Interviewer: The target is putative monovalent cation/H+ antiporter subunit E from Corynebacterium, with this sequence: MNALIYIPWLIKEIVVSSVSLAASALRPRTGFDPVVVAYPLRVSSQWQMFWFSTSITVTPGTLSLGFRAPVEPGAPTTLLVQAVHGSDQREVIEGLADMEARLAPSVKGQELELAENYYWRVK

The binder is a nanobody, numbered sequentially along its chain, and starts as: QVQLQESGGGLVQAGGSLRLSCAASGSTDGINYMGWYRQAPGKQREFVAISEIGGTDYAGSVKGRFTISRDNAKNTVYLQMNSLEPEDTAVYYCNVDTLYGDYWGQGTQVTVSA

Predicted starting complex, target first:
Amino acid sequence: MNALIYIPWLIKEIVVSSVSLAASALRPRTGFDPVVVAYPLRVSSQWQMFWFSTSITVTPGTLSLGFRAPVEPGAPTTLLVQAVHGSDQREVIEGLADMEARLAPSVKGQELELAENYYWRVK
Amino acid sequence: QVQLQESGGGLVQAGGSLRLSCAASGSTDGINYMGWYRQAPGKQREFVAISEIGGTDYAGSVKGRFTISRDNAKNTVYLQMNSLEPEDTAVYYCNVDTLYGDYWGQGTQVTVSA
């Protein structure tokens, strides 16, 4: 992680997400469709995992719920993430993948190992 | 908007060398890093090398054989590939990351014959 590059980007994401969440909260309905996703990590360093989880939680509208150990040797560690605007769970996954790649450019281009049951709705 | 022009690919025998270039033009203010990725037929695109403010990094499979360098005045990144092996055969893509966007070149073919 290069903090001089990543931190300004993260601040921008926090601002954009804050505005989006505020706009949704002013609507009579819609915009809130919570989902939990099982995000298969491409990073393996504890330091990278820490910063990724922290970045998610400080970004309004997403919350890191915890890590799940690999189901078998060689499988990815999974990070459970709740998103308040989860109407399209694929967009949630794509946003998380972008954040991970900006944190750790070496994983850019790797396909995510998504499970078939990678998401579930919260209410 | 950033435009990327890659060059330097081609056919080379195993043990040979090639040098790839990628020149960035357009709105080049705020480039965070420049790097190289490659995609072999039937495989996923994989990381090769990156040049950023903190230095350089390489994929384990190319470390010691490939060298990335950058000319900030020309917004150009180079990949010197030595001791090429048939396994290095792929399309090599230049990547430029900025605060607002991620940009990819068109790719240049590198073929290493046994």
């Amino acid at each position: 992680m290069n903090a001089l590059i990543y931190i300004p980007w993260l601040i921008k994401e926090i601002v954009v997400s804050s505005v989006s969440l505020a706009a949704s909260a002013l609507r009579p309905r819609t915009g809130f469709d919570p989902v939990v996703v099982a995000y298969p990590l491409r990073v393996s360093s504890q330091w990278q995992m820490f910063w990724f989880s922290t970045s998610i939680t400080v970004t309004p509208g997403t919350l890191s719920l915890g890590f799940r150990a690999p189901v078998e040797p060689g499988a990815p560690t999974t990070l459970l993430v709740q998103a308040v605007h989860g109407s399209d769970q694929r967009e949630v996954i794509e946003g998380l993948a972008d954040m991970e790649a900006r944190l750790a450019p070496s994983v850019k281009g790797q396909e995510l190992e998504l499970a078939e049951n990678y998401y579930w709705r919260v209410k | 908007q950033v435009q990327l022009q890659e060059s330097g690919g081609g056919l080379v025998q195993a043990g040979g060398s090639l040098r790839l270039s990628c020149a960035a033009s357009g709105s080049t203010d705020g480039i965070n890093y420049m790097g190289w990725y490659r995609q072999a037929p039937g495989k996923q695109r994989e990381f090769v090398a990156i040049s950023e403010i903190g230095g350089t990094d390489y994929a384990g499979s190319v470390k010691g054989r490939f060298t990335i360098s950058r000319d900030n005045a020309k917004n150009t990144v180079y990949l010197q590939m030595n001791s090429l092996e048939p396994e290095d055969t792929a399309v090599y893509y230049c990547n430029v990351d900025t605060l607002y966007g991620d940009y990819w070149g068109q790719g240049t073919q590198v073929t290493v014959s046994a």

Where do they meet?

Designer: Around the target's helical I5, W9, R102, P105 and S106, and its loop residues N2, K108 and E111. The binder surrounds target K108 with Y33, Y37, N95, D97, D102 and W104, while its L99 lies against target W9. Every structure and outcome here is computed, and none is measured.

Interviewer: The first trial is the binder replacement Y100G. Should it go into affinity maturation?

Designer: It's optional; predicted binding is about the same. In CDR3, Y100 only grazes target R102, so the ring probably contributes little here. Glycine makes no lasting contact, though binder Q44 picks up target Q110. The starting design remains the incumbent, our best so far.

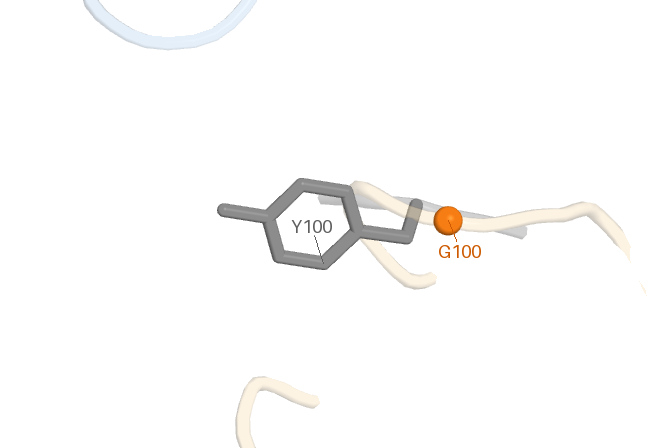
Y100G, with no target residue near enough to draw; close-ups show old side chains gray, new ones orange and target residues blue. Each close-up shows one of several predicted models, with close polar atoms joined by dashes; a bond that most other predictions lack is treated as absent in the text.

Interviewer: Tell me whether I53S, N95D and D102Q together improve affinity.

Designer: No, predicted affinity drops, and no reliable pose emerges. In the incumbent, CDR2's I53 skims the target's N-terminus, while CDR3's N95 hydrogen-bonds to target K108 and D102 forms a salt bridge with it. Rearranging the lysine's partners may hurt, but no replacement is isolated.

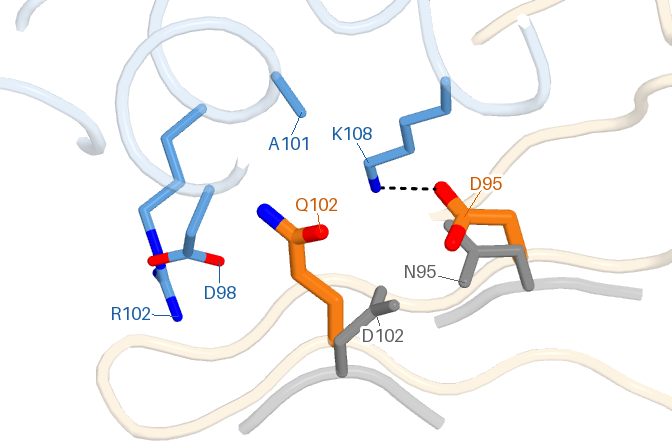
D102Q and N95D beside target D98, A101, R102 and K108.

Interviewer: So if I introduce Y33Q and L99I, does binding go down?

Designer: No, it is predicted to go up, making this the incumbent. In CDR1, Y33 touches target P105 and K108, whereas glutamine rests on target I5. Isoleucine at 99 keeps leucine's contact with target W9 and adds K12, and binder I53 gains a backbone hydrogen bond to target N2. The branched side chain may fit that helix better, though either replacement could be responsible.

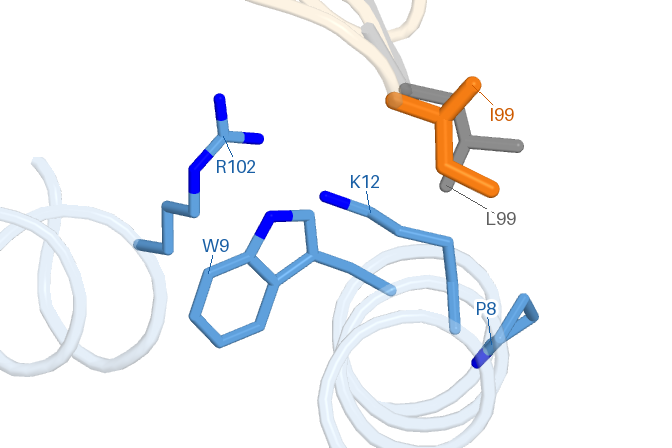
L99I with target P8, W9, K12 and R102.

Interviewer: Identify the impact of E52L, N95Y and D102G on binding strength.

Designer: Predicted strength falls sharply, with no dependable pose. The incumbent's E52, in CDR2, lies against target N2, and its N95 and D102 engage target K108. Losing polar groups at both patches while adding bulk at 95 could explain it.

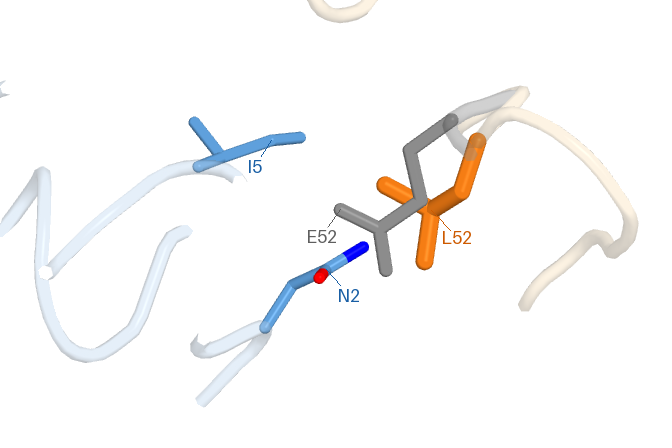
E52L laid onto the earlier design's pose, near target N2 and I5.

Interviewer: Should N95D, Y100Q and D102T go into affinity maturation?

Designer: Not as a set; they are predicted to undermine binding. D95 turns a hydrogen bond to target K108 into a salt bridge, but T102 gives up its own, and binder D97 loses its bridge to target R102. Q100, like tyrosine, only brushes that arginine. A new charge pair apparently cannot guarantee a net gain.

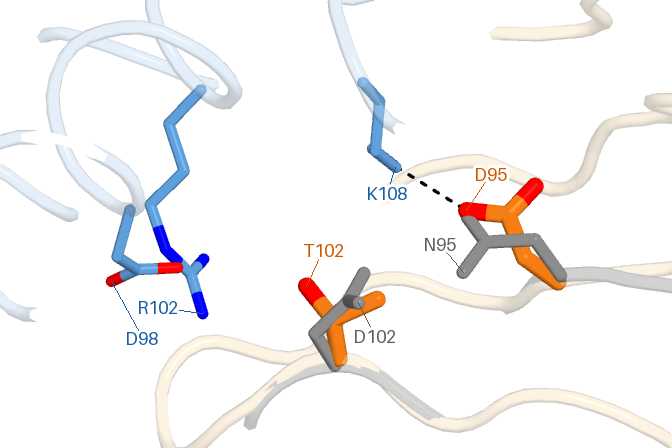
D102T and N95D near target D98, R102 and K108.

Interviewer: Does I50V with D102Y improve affinity?

Designer: No, computed affinity drops steeply, and the pose is uncertain. CDR2's I50 sits against target P105, and valine is shorter. Tyrosine puts a bulky neutral ring where D102 pairs with target K108. Either could be costly.

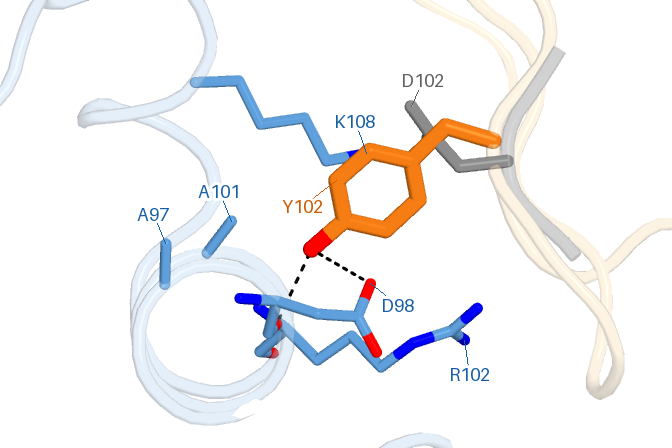
D102Y with target A97, D98, A101, R102 and K108.

Interviewer: If I introduce N32Y alone, does binding go down?

Designer: Yes, in the prediction it drops. This CDR1 tyrosine keeps asparagine's contact with target I5 and adds a hydrogen bond to target R102. However, binder D97 loses its salt bridge to that arginine, and binder D102 stops packing against target K108. The larger ring may unsettle its neighbours.

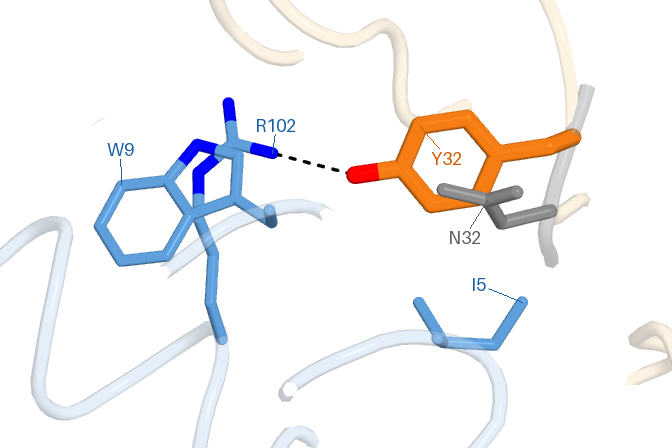
N32Y beside target I5, W9 and R102.

Interviewer: What is the impact of I50T, T98I and I99G?

Designer: Modelled binding weakens greatly, with no trustworthy pose. Binder T98 bonds to target R102 through its backbone, which isoleucine could in principle preserve. The clearer suspects are the hydrophobic groups removed from I50, against target P105, and I99, against target W9 and K12.

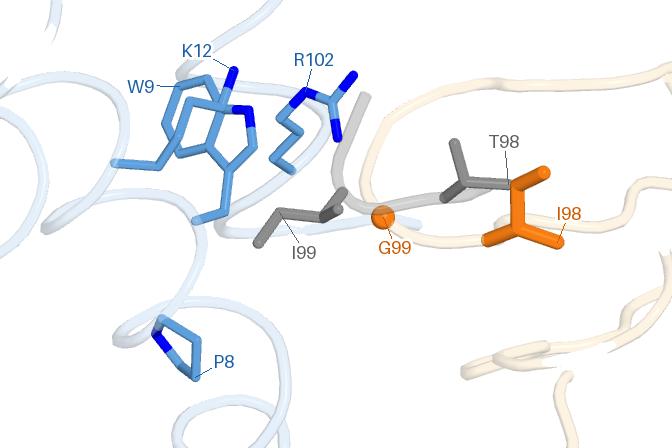
I99G and T98I near target P8, W9, K12 and R102.

Interviewer: Should N95G and I99V go forward?

Designer: No; predicted binding is much weaker, and the binder has no clear placement. Glycine removes the amide that bonds to target K108, and valine shortens the side chain against target W9 and K12. Both may leave gaps, but their effects can't be separated.

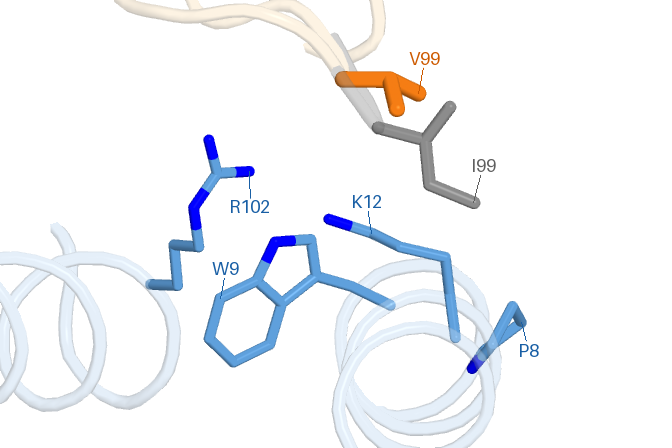
I99V with target P8, W9, K12 and R102.

Interviewer: Tell me whether I50V with I99Y improves affinity.

Designer: No, affinity is expected to drop. V50 loses steady contact with target P105. Y99 lies on target P8 and W9 and makes a backbone hydrogen bond to K12, but no longer packs against it. The ring finds room, yet apparently doesn't make up for the lost packing.

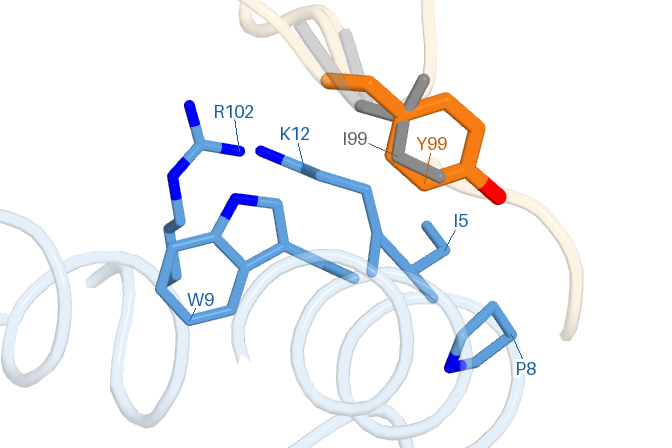
I99Y among target I5, P8, W9, K12 and R102.

Interviewer: So if I introduce E52K, does binding go down?

Designer: Yes, the predicted drop is large, and no convincing pose remains. Binder E52 rests against target N2. Lysine reverses the charge near the target's N-terminus, so repulsion is plausible, as is poor fit of the longer side chain.

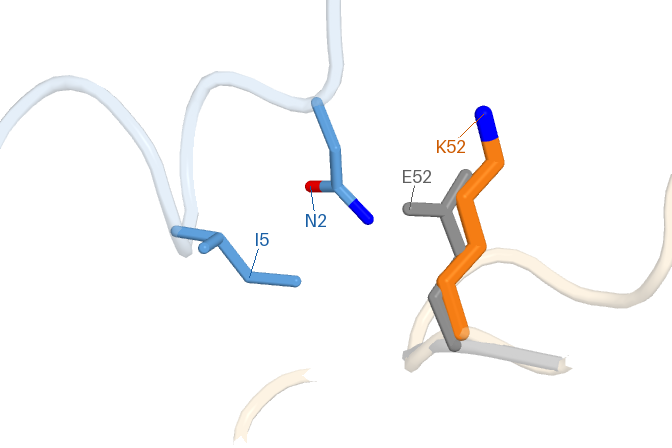
E52K laid onto the earlier design's pose, beside target N2 and I5.

Interviewer: Identify the impact of I99N and D102Y.

Designer: Computed binding strength decreases greatly, leaving the pose unresolved. Asparagine is a polar substitute for the isoleucine against target W9 and K12, and tyrosine cannot form aspartate's salt bridge to target K108. Both sets containing D102Y fare badly, though neither isolates it.

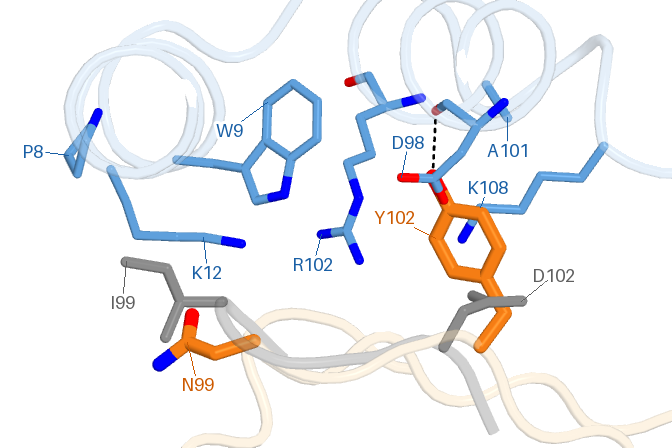
D102Y and I99N with target residues including W9, K12, R102 and K108.

Interviewer: Should I50T and Y100E go into affinity maturation?

Designer: No; they seem to weaken predicted binding. Threonine, like valine, fails to hold target P105, suggesting that position 50 needs isoleucine's reach. E100 only grazes target R102, as tyrosine does, despite their opposite charges. Binder D102 also loses its packing on target K108.

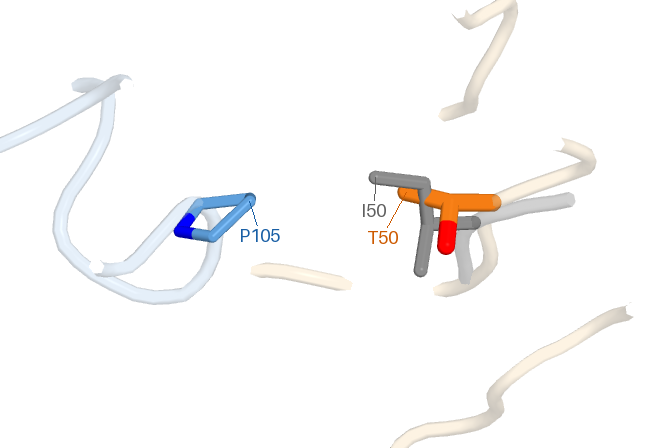
I50T beside target P105.

Interviewer: Does E52Y improve affinity?

Designer: No, modelled affinity falls. Tyrosine still lies against target N2, but neighbouring binder I53 loses its backbone hydrogen bond to that residue. Together with the lysine result, this suggests glutamate's size or charge helps seat CDR2.

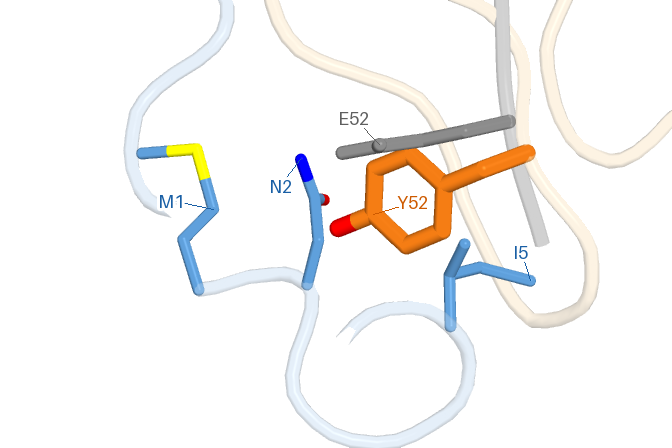
E52Y near target M1, N2 and I5.

Interviewer: If I introduce N32W and D102Q, does binding go down?

Designer: Yes, it is predicted to drop. W32 extends the contact with target I5 to P8, and binder Q33 gains packing on target P105 and a hydrogen bond to K108. But Q102 hardly reaches that lysine, so its salt bridge goes. The cost may lie there or, as with tyrosine, in bulk at 32.

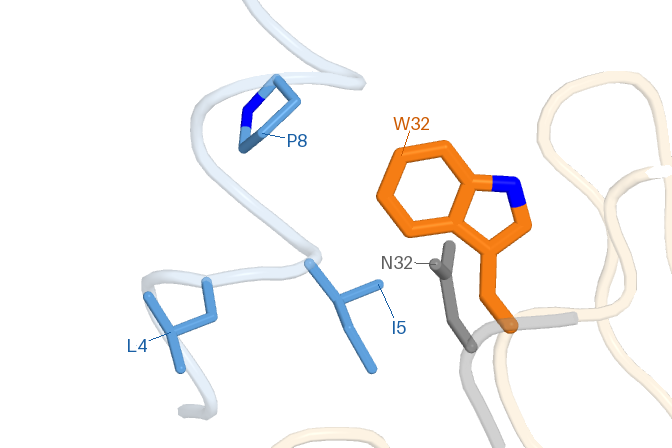
N32W with target L4, I5 and P8.

Interviewer: What is the impact of G101S on binding strength?

Designer: Predicted strength increases, and this becomes the incumbent. Serine, like glycine, only brushes target R102. Elsewhere, binder I99 gains a backbone hydrogen bond to target W9, while binder D102 loses its packing on target K108. Replacing flexible glycine may favor a better CDR3 shape.

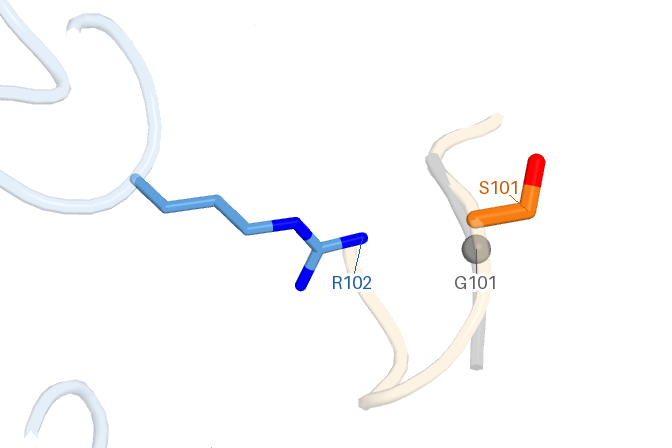
G101S beside target R102.

Interviewer: Should N32D and D97G go forward?

Designer: They're optional; predicted binding is roughly unchanged, so the incumbent stays. D32 keeps the contact with target I5, though binder Q33 loses it. G97 drops the salt bridge to target K108, and binder D102 loses its bridge too. The contacts don't explain why this costs so little.

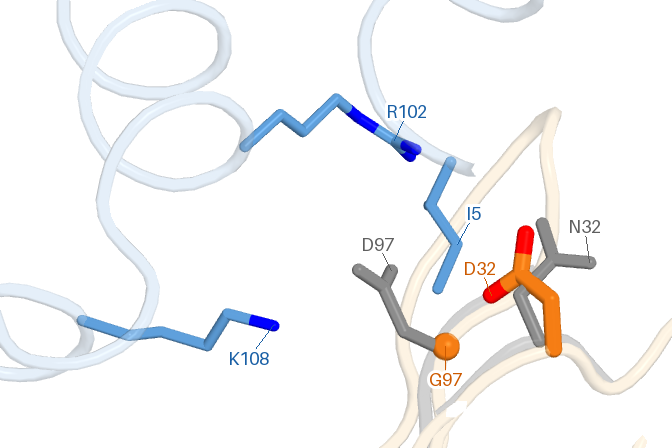
N32D and D97G near target I5, R102 and K108.

Interviewer: Tell me whether Y100W, S101L and D102T improve affinity.

Designer: Yes, predicted affinity improves, and all three enter the incumbent. Y100 by now packs against target K12, and the broader tryptophan reaches V16 as well. L101 makes a backbone hydrogen bond to target R102, which serine only brushes. T102 gives up the salt bridge to target K108. Wider hydrophobic coverage may outweigh that loss, but the credit belongs to the set.

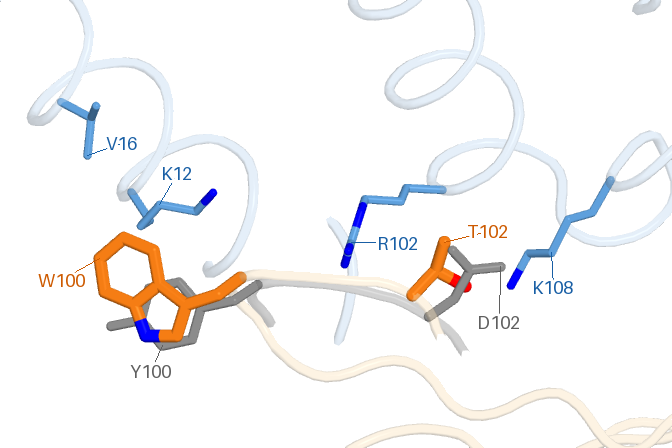
Y100W and D102T with target K12, V16, R102 and K108.

Interviewer: So if I introduce I53T, D97L and I99A, does binding go down?

Designer: Yes, steeply in the prediction, with no reliable pose. The incumbent's I53 bonds through its backbone to target N2, D97 pairs with target K108, and I99 both packs against and bonds to target W9 and K12. Since D97 can be lost in another combination, trimming I99 is a plausible cause, though unproven.

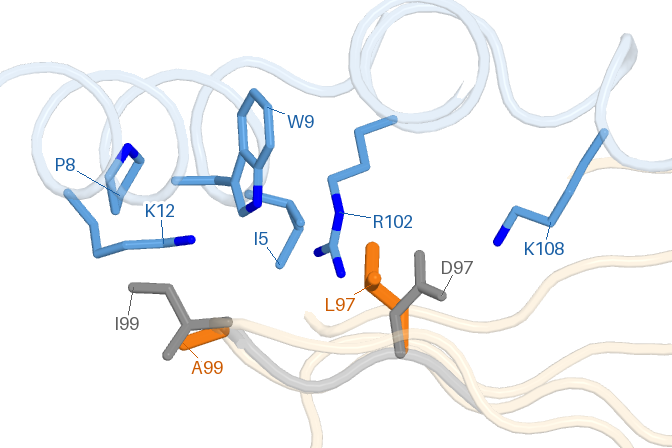
I99A and D97L laid onto the earlier design's pose, near target residues including W9, K12 and K108.

Interviewer: Which design is best overall?

Designer: The one carrying Y33Q, L99I, Y100W, G101L by way of serine, and D102T. It has a confidently modelled interface and is predicted to bind far better than the start. Its sequence is: QVQLQESGGGLVQAGGSLRLSCAASGSTDGINQMGWYRQAPGKQREFVAISEIGGTDYAGSVKGRFTISRDNAKNTVYLQMNSLEPEDTAVYYCNVDTIWLTYWGQGTQVTVSA

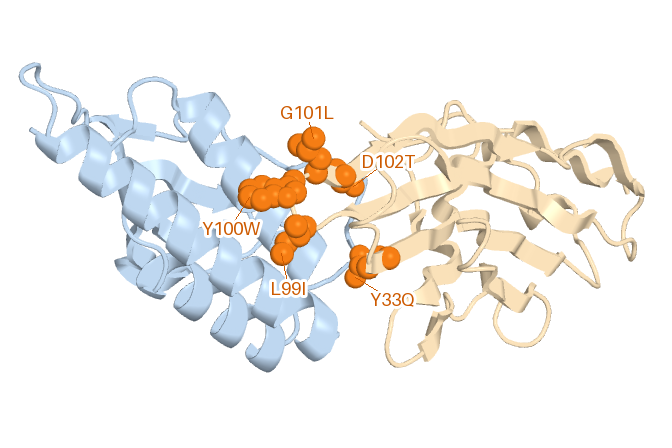
The final complex, target pale blue and binder pale orange, with side chains that differ from the start as orange spheres.

Interviewer: What does this target want from a binder?

Designer: The predictions favor hydrophobic cover along the target's W9, K12 and V16, from isoleucine at binder 99 and tryptophan at 100. They favor a residue other than glycine at 101, with the backbones of binder 98 and 101 bonding to target R102.

Target K108 sits between binder Y37 and W104, with a hydrogen bond from N95 and a salt bridge from D97. Its salt bridges appear negotiable, and threonine serves at binder 102 in the best combination. Binder I50 and F47 supply hydrophobic contact with target P105 and S106, while E52 and the I53 backbone hold target N2.

The predictions disfavor lysine or tyrosine at binder 52 and large rings at 32. They also disfavor sets that shrink 50 or 99, replace N95 or put tyrosine at 102, although those replacements only appear in combination.